The target is a DUF1934 domain-containing protein from a Clostridiaceae bacterium.

Target sequence: MIKVNIRISSNFQERPDAISSGTFEMKDGQHILQWFQLPEKDEPFGAQYILTYKIGSGILDISRTGNVVSKMRFCSGARTRGELATPEGCFELEIYTHLLVVPDGPNDEAHLVYDLTFLGQEPMRNELRIFLTKNDDEN

Starting minibinder sequence: PEIKRVDVFALPREDGNTIYILALVYTEDGKLFLALIEYDKKTGKYTIYIYTSNGPKEKYITDDIDFKLRLL

Here is the predicted structure of the unmutated complex.
């Protein structure tokens, strides 16, 4: 388990990138990145994120727990399923992944380009970059 | 209930005069819904379609939204 600093960037955001701390781990044929998004002024709940990549499978899962629970599956060139749930409802999204680059170490980058489709509507493109920097303070 | 905050989690899509936004909408009564939002560039109005598991629930029209980014 390696401590990392995490910077999250998206192509629809004009604000500074989101900054967090987490852990990177390579075990049992998987890369596992975990981080907690701290509560903010207008968001009284934090969120726990887990990114899991199964080496050799091409499948990346990102899960979230908090006031919104989600599970998003990415597989390059494929249509996969996303789910999100609130107390008011559970919703399914279709995901088509154009680009899937996963981190191969604690000083690396994840880069996703994908379409989200809700209820057969026109797909909406998202681009997500997650930058990892090893935190030298292992303790 | 009034809209408190809109959390965007996908790149808005522009099609002519309309910008389409997929988001989570936080209402003043503490509830959180999936929403489709249409912004009319000529009028400056947002039309917000609120959904539940059982389909569309409500429609809101406003000219002011506090947007935030959310990773799903």
């Amino acid at each position: 388990m390696i401590k990392v600093n995490i910077r999250i960037s998206s192509n629809f955001q004009e604000r500074p990138d989101a900054i967090s701390s987490g852990t990177f781990e390579m075990k049992d044929g998987q890369h596992i990145l975990q981080w907690f998004q701290l509560p903010e002024k207008d968001e009284p709940f934090g969120a726990q994120y887990i990114l899991t990549y199964k080496i050799g499978s091409g499948i990346l899962d990102i899960s979230r727990t908090g006031n919104v629970v989600s599970k998003m599956r990415f597989c390059s060139g494929a249509r996969t399923r996303g789910e999100l749930a609130t107390p008011e409802g559970c919703f399914e999204l279709e995901i088509y992944t154009h680009l899937l680059v996963v981190p191969d170490g604690p000083n690396d980058e994840a880069h996703l380009v994908y379409d989200l489709t809700f209820l057969g509507q026109e797909p909406m493109r998202n681009e997500l970059r997650i930058f990892l920097t090893k935190n030298d303070d292992e303790n | 209930p009034e809209i408190k905050r809109v959390d965007v989690f996908a790149l808005p899509r522009e099609d002519g005069n309309t910008i389409y936004i997929l988001a989570l909408v936080y209402t003043e009564d503490g509830k959180l819904f999936l929403a489709l939002i249409e912004y009319d560039k000529k009028t400056g109005k947002y039309t917000i379609y609120i959904y539940t598991s059982n389909g569309p629930k409500e429609k809101y029209i406003t000219d002011d939204i506090d947007f935030k980014l959310r990773l799903l």

All structures and effects on binding described here were computed by a predictive model, and none was measured.

The first mutant carried Leu69Tyr, and predicted affinity rose. In this binder loop, leucine had touched only the target's Phe12. Tyrosine kept that contact, reached the target's Ser10 and Arg15, and hydrogen-bonded to its Asn126. A broad ring with a polar tip probably suited this mix of aromatic and polar neighbours. The mutant became the current lead.

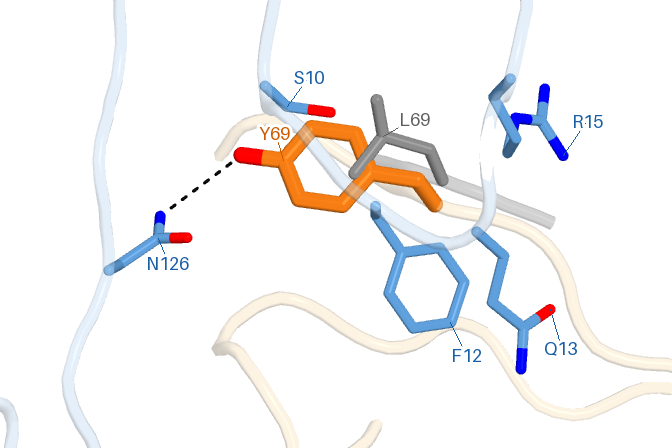
Leu69Tyr beside target Ser10, Phe12, Arg15 and Asn126, with the old side chain gray, the new one orange and target residues blue. Throughout, dashed lines are the polar contacts of just the one model drawn; only those that persist from model to model count as bonds in the text.

Leu11Ile/Arg13Gln reduced predicted binding. The binder's Leu11, in a loop, had lain against target Asn11, Arg125 and Asn126, with a backbone hydrogen bond to Arg125; isoleucine met only target Phe12. On the binder's second strand, glutamine traded arginine's contacts with target Glu122 and Met124 for one with Arg125. The binder's Pro12 also left target Phe12. The segment seemed to have shifted, though neither mutation could be blamed alone.

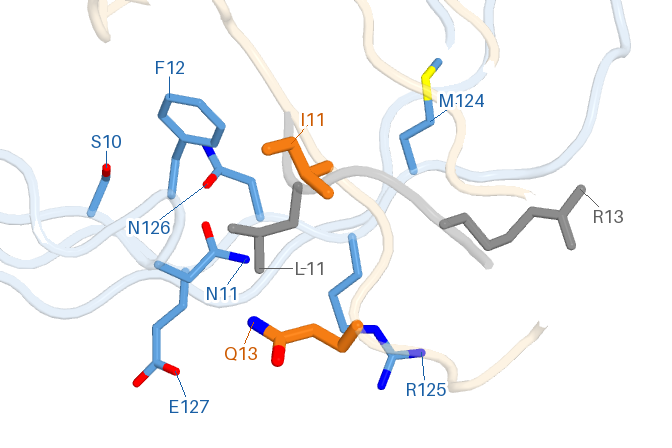
Leu11Ile/Arg13Gln with target Asn11, Phe12, Met124, Arg125 and Asn126.

Leu22Gln/Leu72Pro was predicted to destabilize the complex. On the binder's third strand, glutamine retained leucine's contacts with target Phe118 and Met124 and added a hydrogen bond to the backbone of target Leu116. At the binder's C-terminus, proline still touched target Met72 and made a backbone hydrogen bond to target Ser70. The new bonds may not have repaid the loss of two hydrophobic leucines, and the binder's Leu36 and Tyr51 both drew away from Phe118.

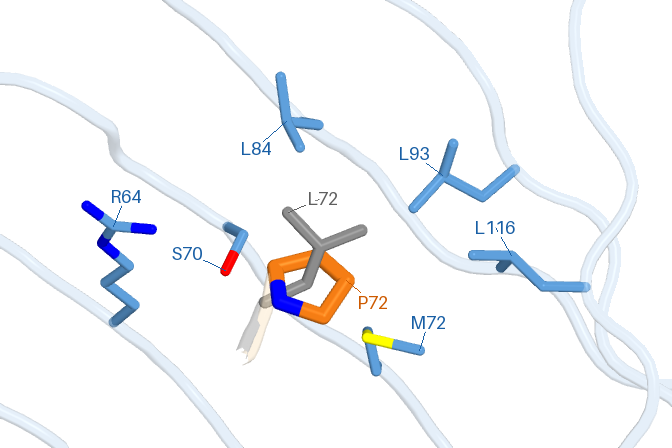
Leu72Pro, from the double mutant, among target Ser70, Met72, Leu84 and Leu93.

Leu72Pro alone also ranked worse than the current lead. Proline made the same contacts with target Met72 and Ser70, while the binder's Arg13 and Tyr20 lost touch with target Met124. Its short, rigid ring probably fitted this hydrophobic site less well than leucine. Since proline was enough to cause a decline, the effect of Leu22Gln remained unknown.

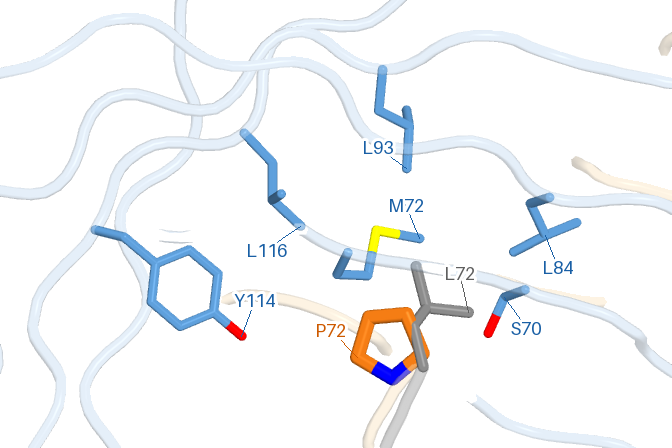
Leu72Pro near target Ser70, Met72, Leu84 and Tyr114.

With Leu71Val, predicted affinity fell. Leucine in the binder's tail had nestled among target Trp35, Tyr49 and Leu128, and its backbone had hydrogen-bonded to Tyr49. Valine kept only the Leu128 contact. Both residues are hydrophobic, so the likely problem was shape: valine is a carbon shorter and apparently could not reach the aromatic rings.

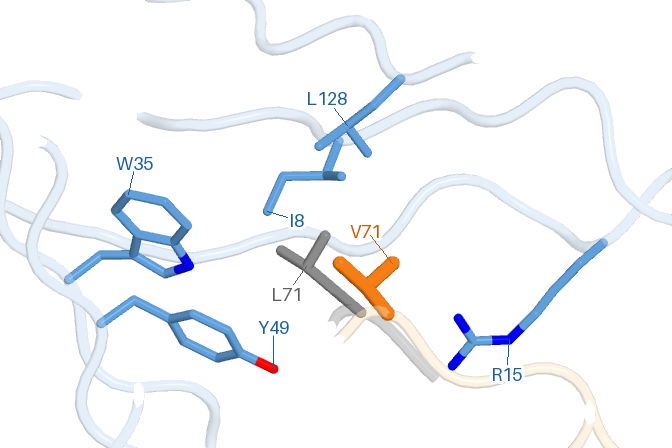
Leu71Val with target Ile8, Trp35, Tyr49 and Leu128.

Predicted binding was reduced by Arg13Phe/Thr52Ser as well. Phenylalanine stayed against target Glu122 but lost target Met124, and it offered no positive charge near the glutamate. Binder loop position 52 only grazed target Glu88 and Phe91 with either residue. The binder's Val8 and Pro12 also parted from target Phe12, and its Leu11 lost the backbone bond to target Arg125. This suggested a disturbance around position 13, although the mutations were not tested separately.

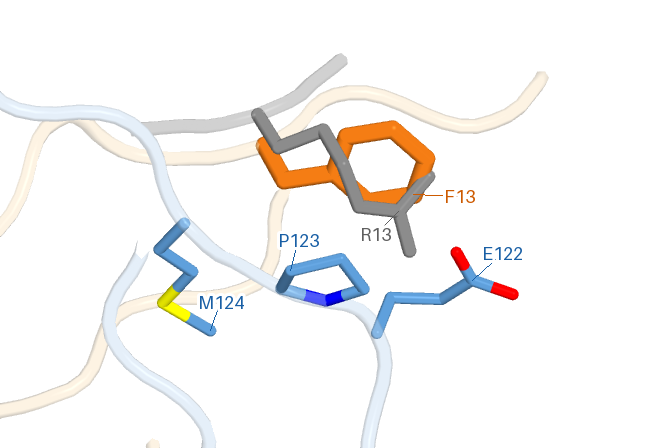
Arg13Phe beside target Glu122, Pro123 and Met124.

Ala10Val/Leu32Ile improved predicted binding. On the binder's first strand, alanine had touched only target Met124, whereas the larger valine also reached target Leu116. On the fourth strand, isoleucine preserved leucine's contacts with target Val68 and Thr86, including the backbone hydrogen bond to Thr86, and added target Asn67. The binder's Tyr26 also gained a hydrogen bond to target Glu43. Both new residues are beta-branched and favor strands, so either might have helped, and both were carried into the current lead.

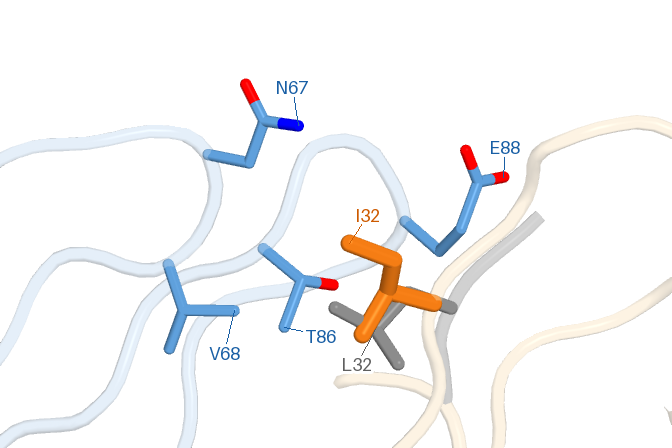
Leu32Ile with target Asn67, Val68, Thr86 and Glu88.

The next mutant, Phe33Ile, ranked worse. Phenylalanine on the binder's fourth strand had rested against target Glu88, which isoleucine hardly reached. A flat ring can cover the carbon atoms of a glutamate side chain, and losing that cover may have been the cost. The binder's Tyr26 also lost close contact with target Glu43.

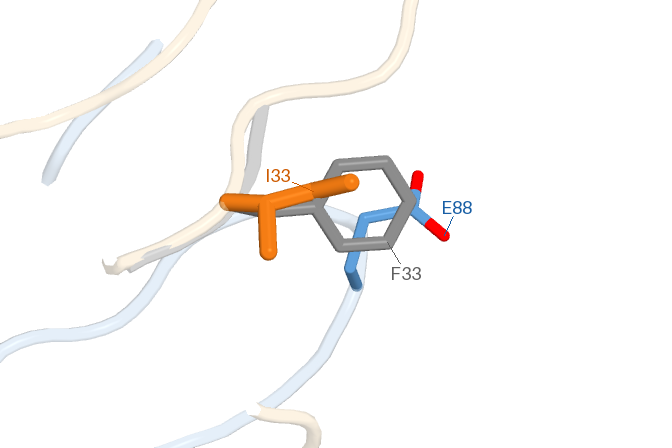
Phe33Ile next to target Glu88.

Phe67Trp left predicted binding essentially unchanged. In this binder loop, tryptophan kept the backbone hydrogen bond to target Arg15, but leaned against that arginine where phenylalanine had leaned against target Phe12. One contact seemed to offset the other, and the current lead retained phenylalanine.

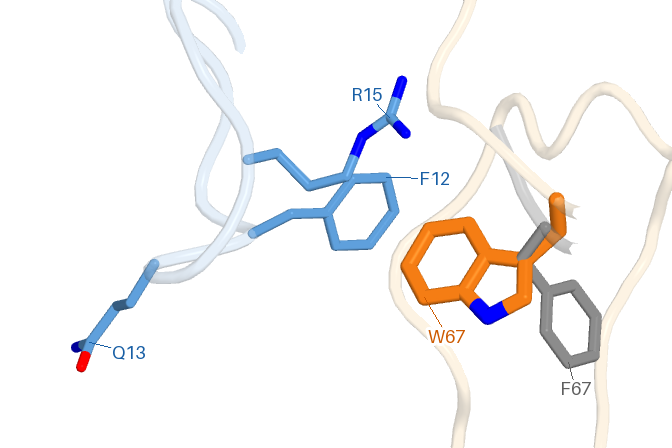
Phe67Trp among target Phe12, Gln13 and Arg15.

Predicted affinity fell sharply with Ile32Glu. Glutamate kept the backbone bond to target Thr86 and hydrogen-bonded to target Asn67, but lost isoleucine's close fit against target Val68 and Thr86. It also brought negative charge near target Glu88. Elsewhere, the binder's Arg5 exchanged salt bridges with target Glu40 and Asp42 for one with Glu43. Leucine and isoleucine had both been accommodated here, suggesting that the site needed a nonpolar side chain.

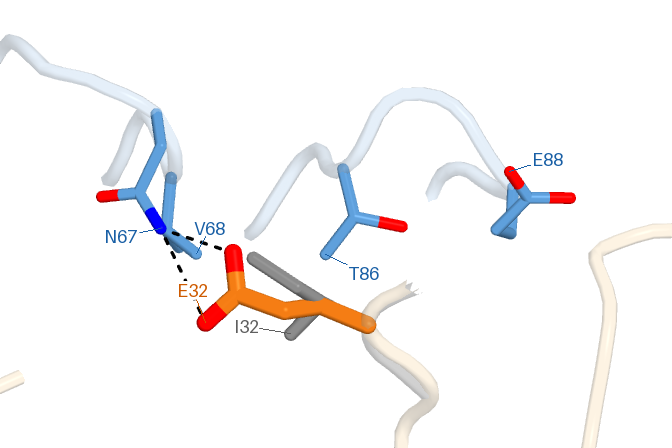
Ile32Glu facing target Asn67, Val68, Thr86 and Glu88.

Leu34Ile/Leu72Phe ranked about level with the current lead. On the binder's fourth strand, isoleucine touched target Phe91 and Phe118 just as leucine had. The terminal phenylalanine kept target Met72 and the backbone bond to target Ser70, gave up Leu84, and reached the target's Ile62, Phe74 and Leu128. Both sites appeared to tolerate another sizeable hydrophobic residue, unless opposing effects had cancelled. Neither mutation was kept.

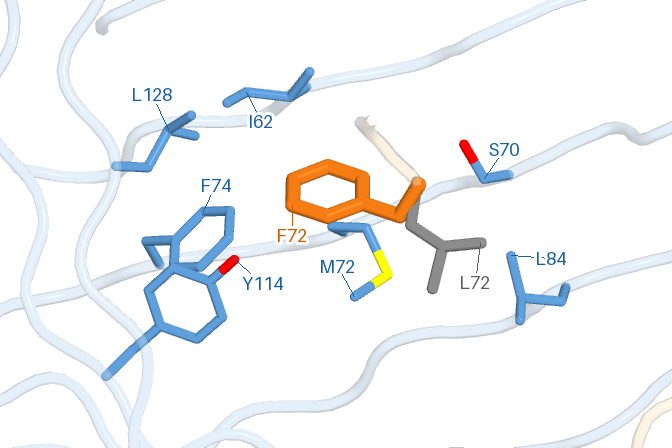
Leu72Phe surrounded by target Ile62, Met72, Phe74, Leu84 and Leu128.

Leu34Glu was predicted to destabilize the complex. Glutamate still lay against target Phe91 and Phe118, so the local contacts alone did not explain the result. Placing a carboxylate against these rings probably stripped it of water without supplying a polar partner, a cost that leucine and isoleucine would not pay.

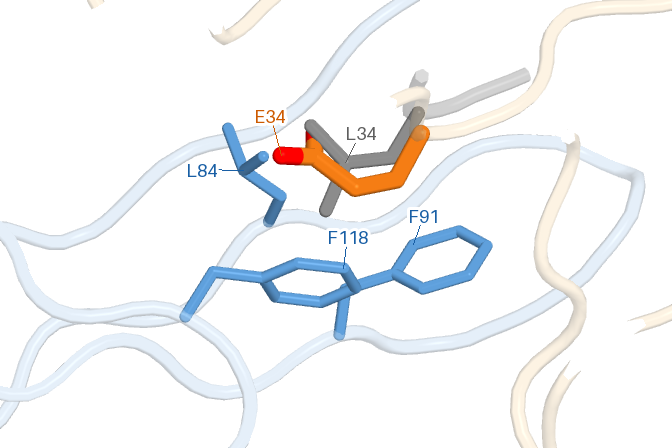
Leu34Glu against target Leu84, Phe91 and Phe118.

Tyr26Leu lowered predicted affinity. From the binder's third strand, tyrosine had contacted target Asp42 and Glu43 and hydrogen-bonded to the latter. Leucine, shorter and without a hydroxyl, merely brushed target Pro44, and the binder's Lys4 lost its salt bridge to Asp42. This acidic loop seemed better served by a long side chain with a polar end.

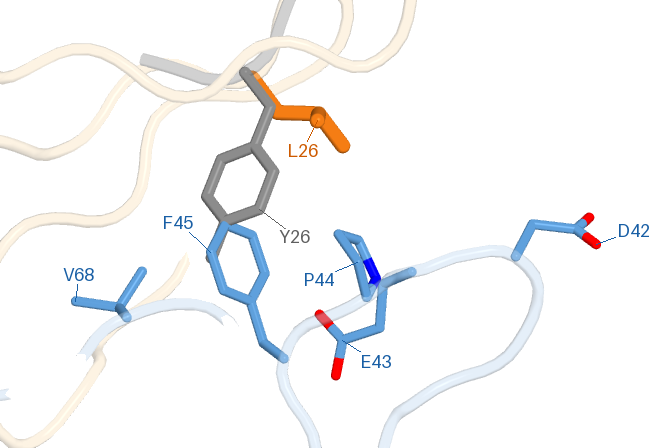
Tyr26Leu beside target Asp42, Glu43 and Pro44.

Pro12Ile ranked far worse. The binder's loop proline had sat against target Phe12, while isoleucine made only a glancing contact with target Arg125. Farther away, the binder's Lys4 and Arg5 lost salt bridges to target Asp42, and Arg5 switched from target Glu40 to Glu43. Proline restricts the backbone, so it may have been holding the loop in a shape that positioned the neighbouring strand.

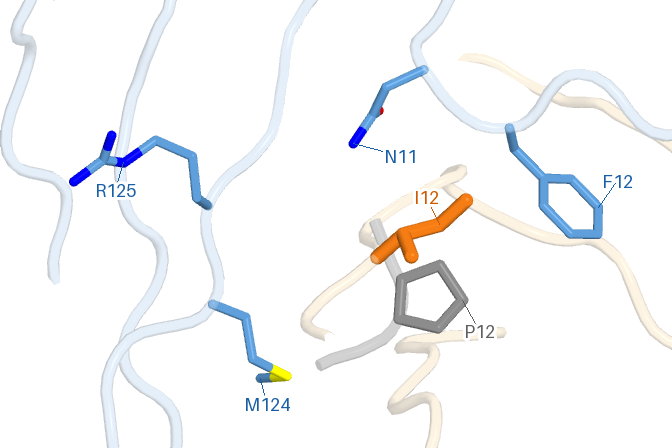
Pro12Ile with target Asn11, Phe12, Met124 and Arg125.

With Leu11Gly, predicted binding was improved. Glycine gave up leucine's contacts with target Asn11, Arg125 and Asn126, along with the backbone bond to Arg125, and scarcely touched the target. However, the binder's Phe9, while losing its backbone bond to Asn126, gained contacts with target Met72 and Leu93, and the binder's Arg5 formed a salt bridge with target Glu43. Glycine's flexibility may have let the first strand settle more deeply, which the bulky isoleucine tried earlier would hardly have allowed. This mutant became the current lead.

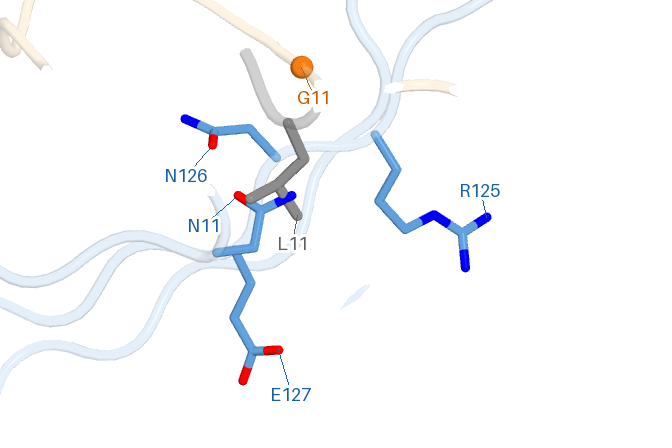
Leu11Gly near target Asn11, Arg125, Asn126 and Glu127.

Pro12Arg caused a large fall in predicted affinity. Arginine lost proline's contact with target Phe12 and only skimmed target Gln13 and Arg125. The binder's Phe67 also left Phe12, and its Tyr69 lost a backbone bond to Gln13. A hydrophobic and a charged replacement had now both fared badly, pointing to proline's ring and backbone geometry as the likely requirement.

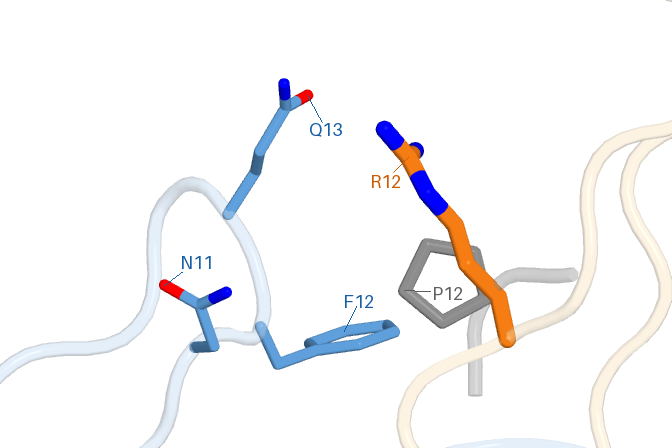
Pro12Arg alongside target Asn11, Phe12 and Gln13.

The best design overall combined Ala10Val, Leu11Gly, Leu32Ile and Leu69Tyr. It ranked far better than the starting binder, and its interface was predicted with confidence.

Final minibinder sequence: PEIKRVDVFVGPREDGNTIYILALVYTEDGKIFLALIEYDKKTGKYTIYIYTSNGPKEKYITDDIDFKYRLL

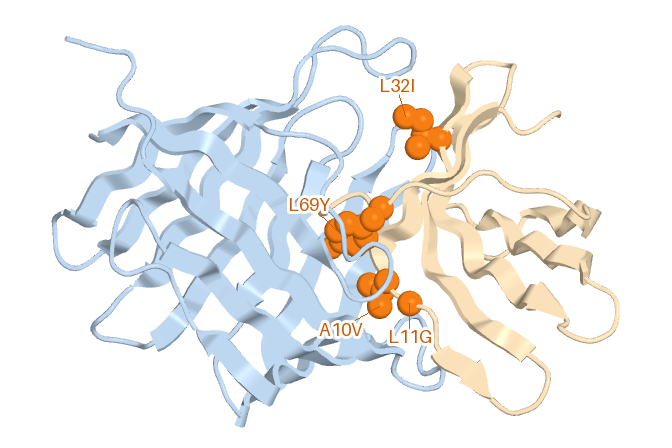
The final complex, with the target pale blue, the binder pale orange and side chains that differ from the start as orange spheres.

The predictions favored a binder that covered the target's hydrophobic strand surface with well-fitted nonpolar residues. Binder Phe9 and Val10 met target Leu116 and its neighbours, Ile32 met Val68 and Thr86, and Leu34 met Phe91 and Phe118. In the binder's tail, position 71 needed leucine's reach toward target Trp35 and Tyr49, and position 72 suited leucine or possibly phenylalanine. Around target Phe12, the preferred binder residues were Gly11, Pro12 and Tyr69, with an aromatic residue at 67. Near the target's acidic residues, the predictions supported keeping binder Tyr26 and Phe33, while Lys4 and Arg5 supplied complementary charge and Arg13 was tentatively preferred. The changes to avoid were glutamate at 32 or 34, smaller side chains at 26, 33 or 71, proline at 72, and replacing Pro12.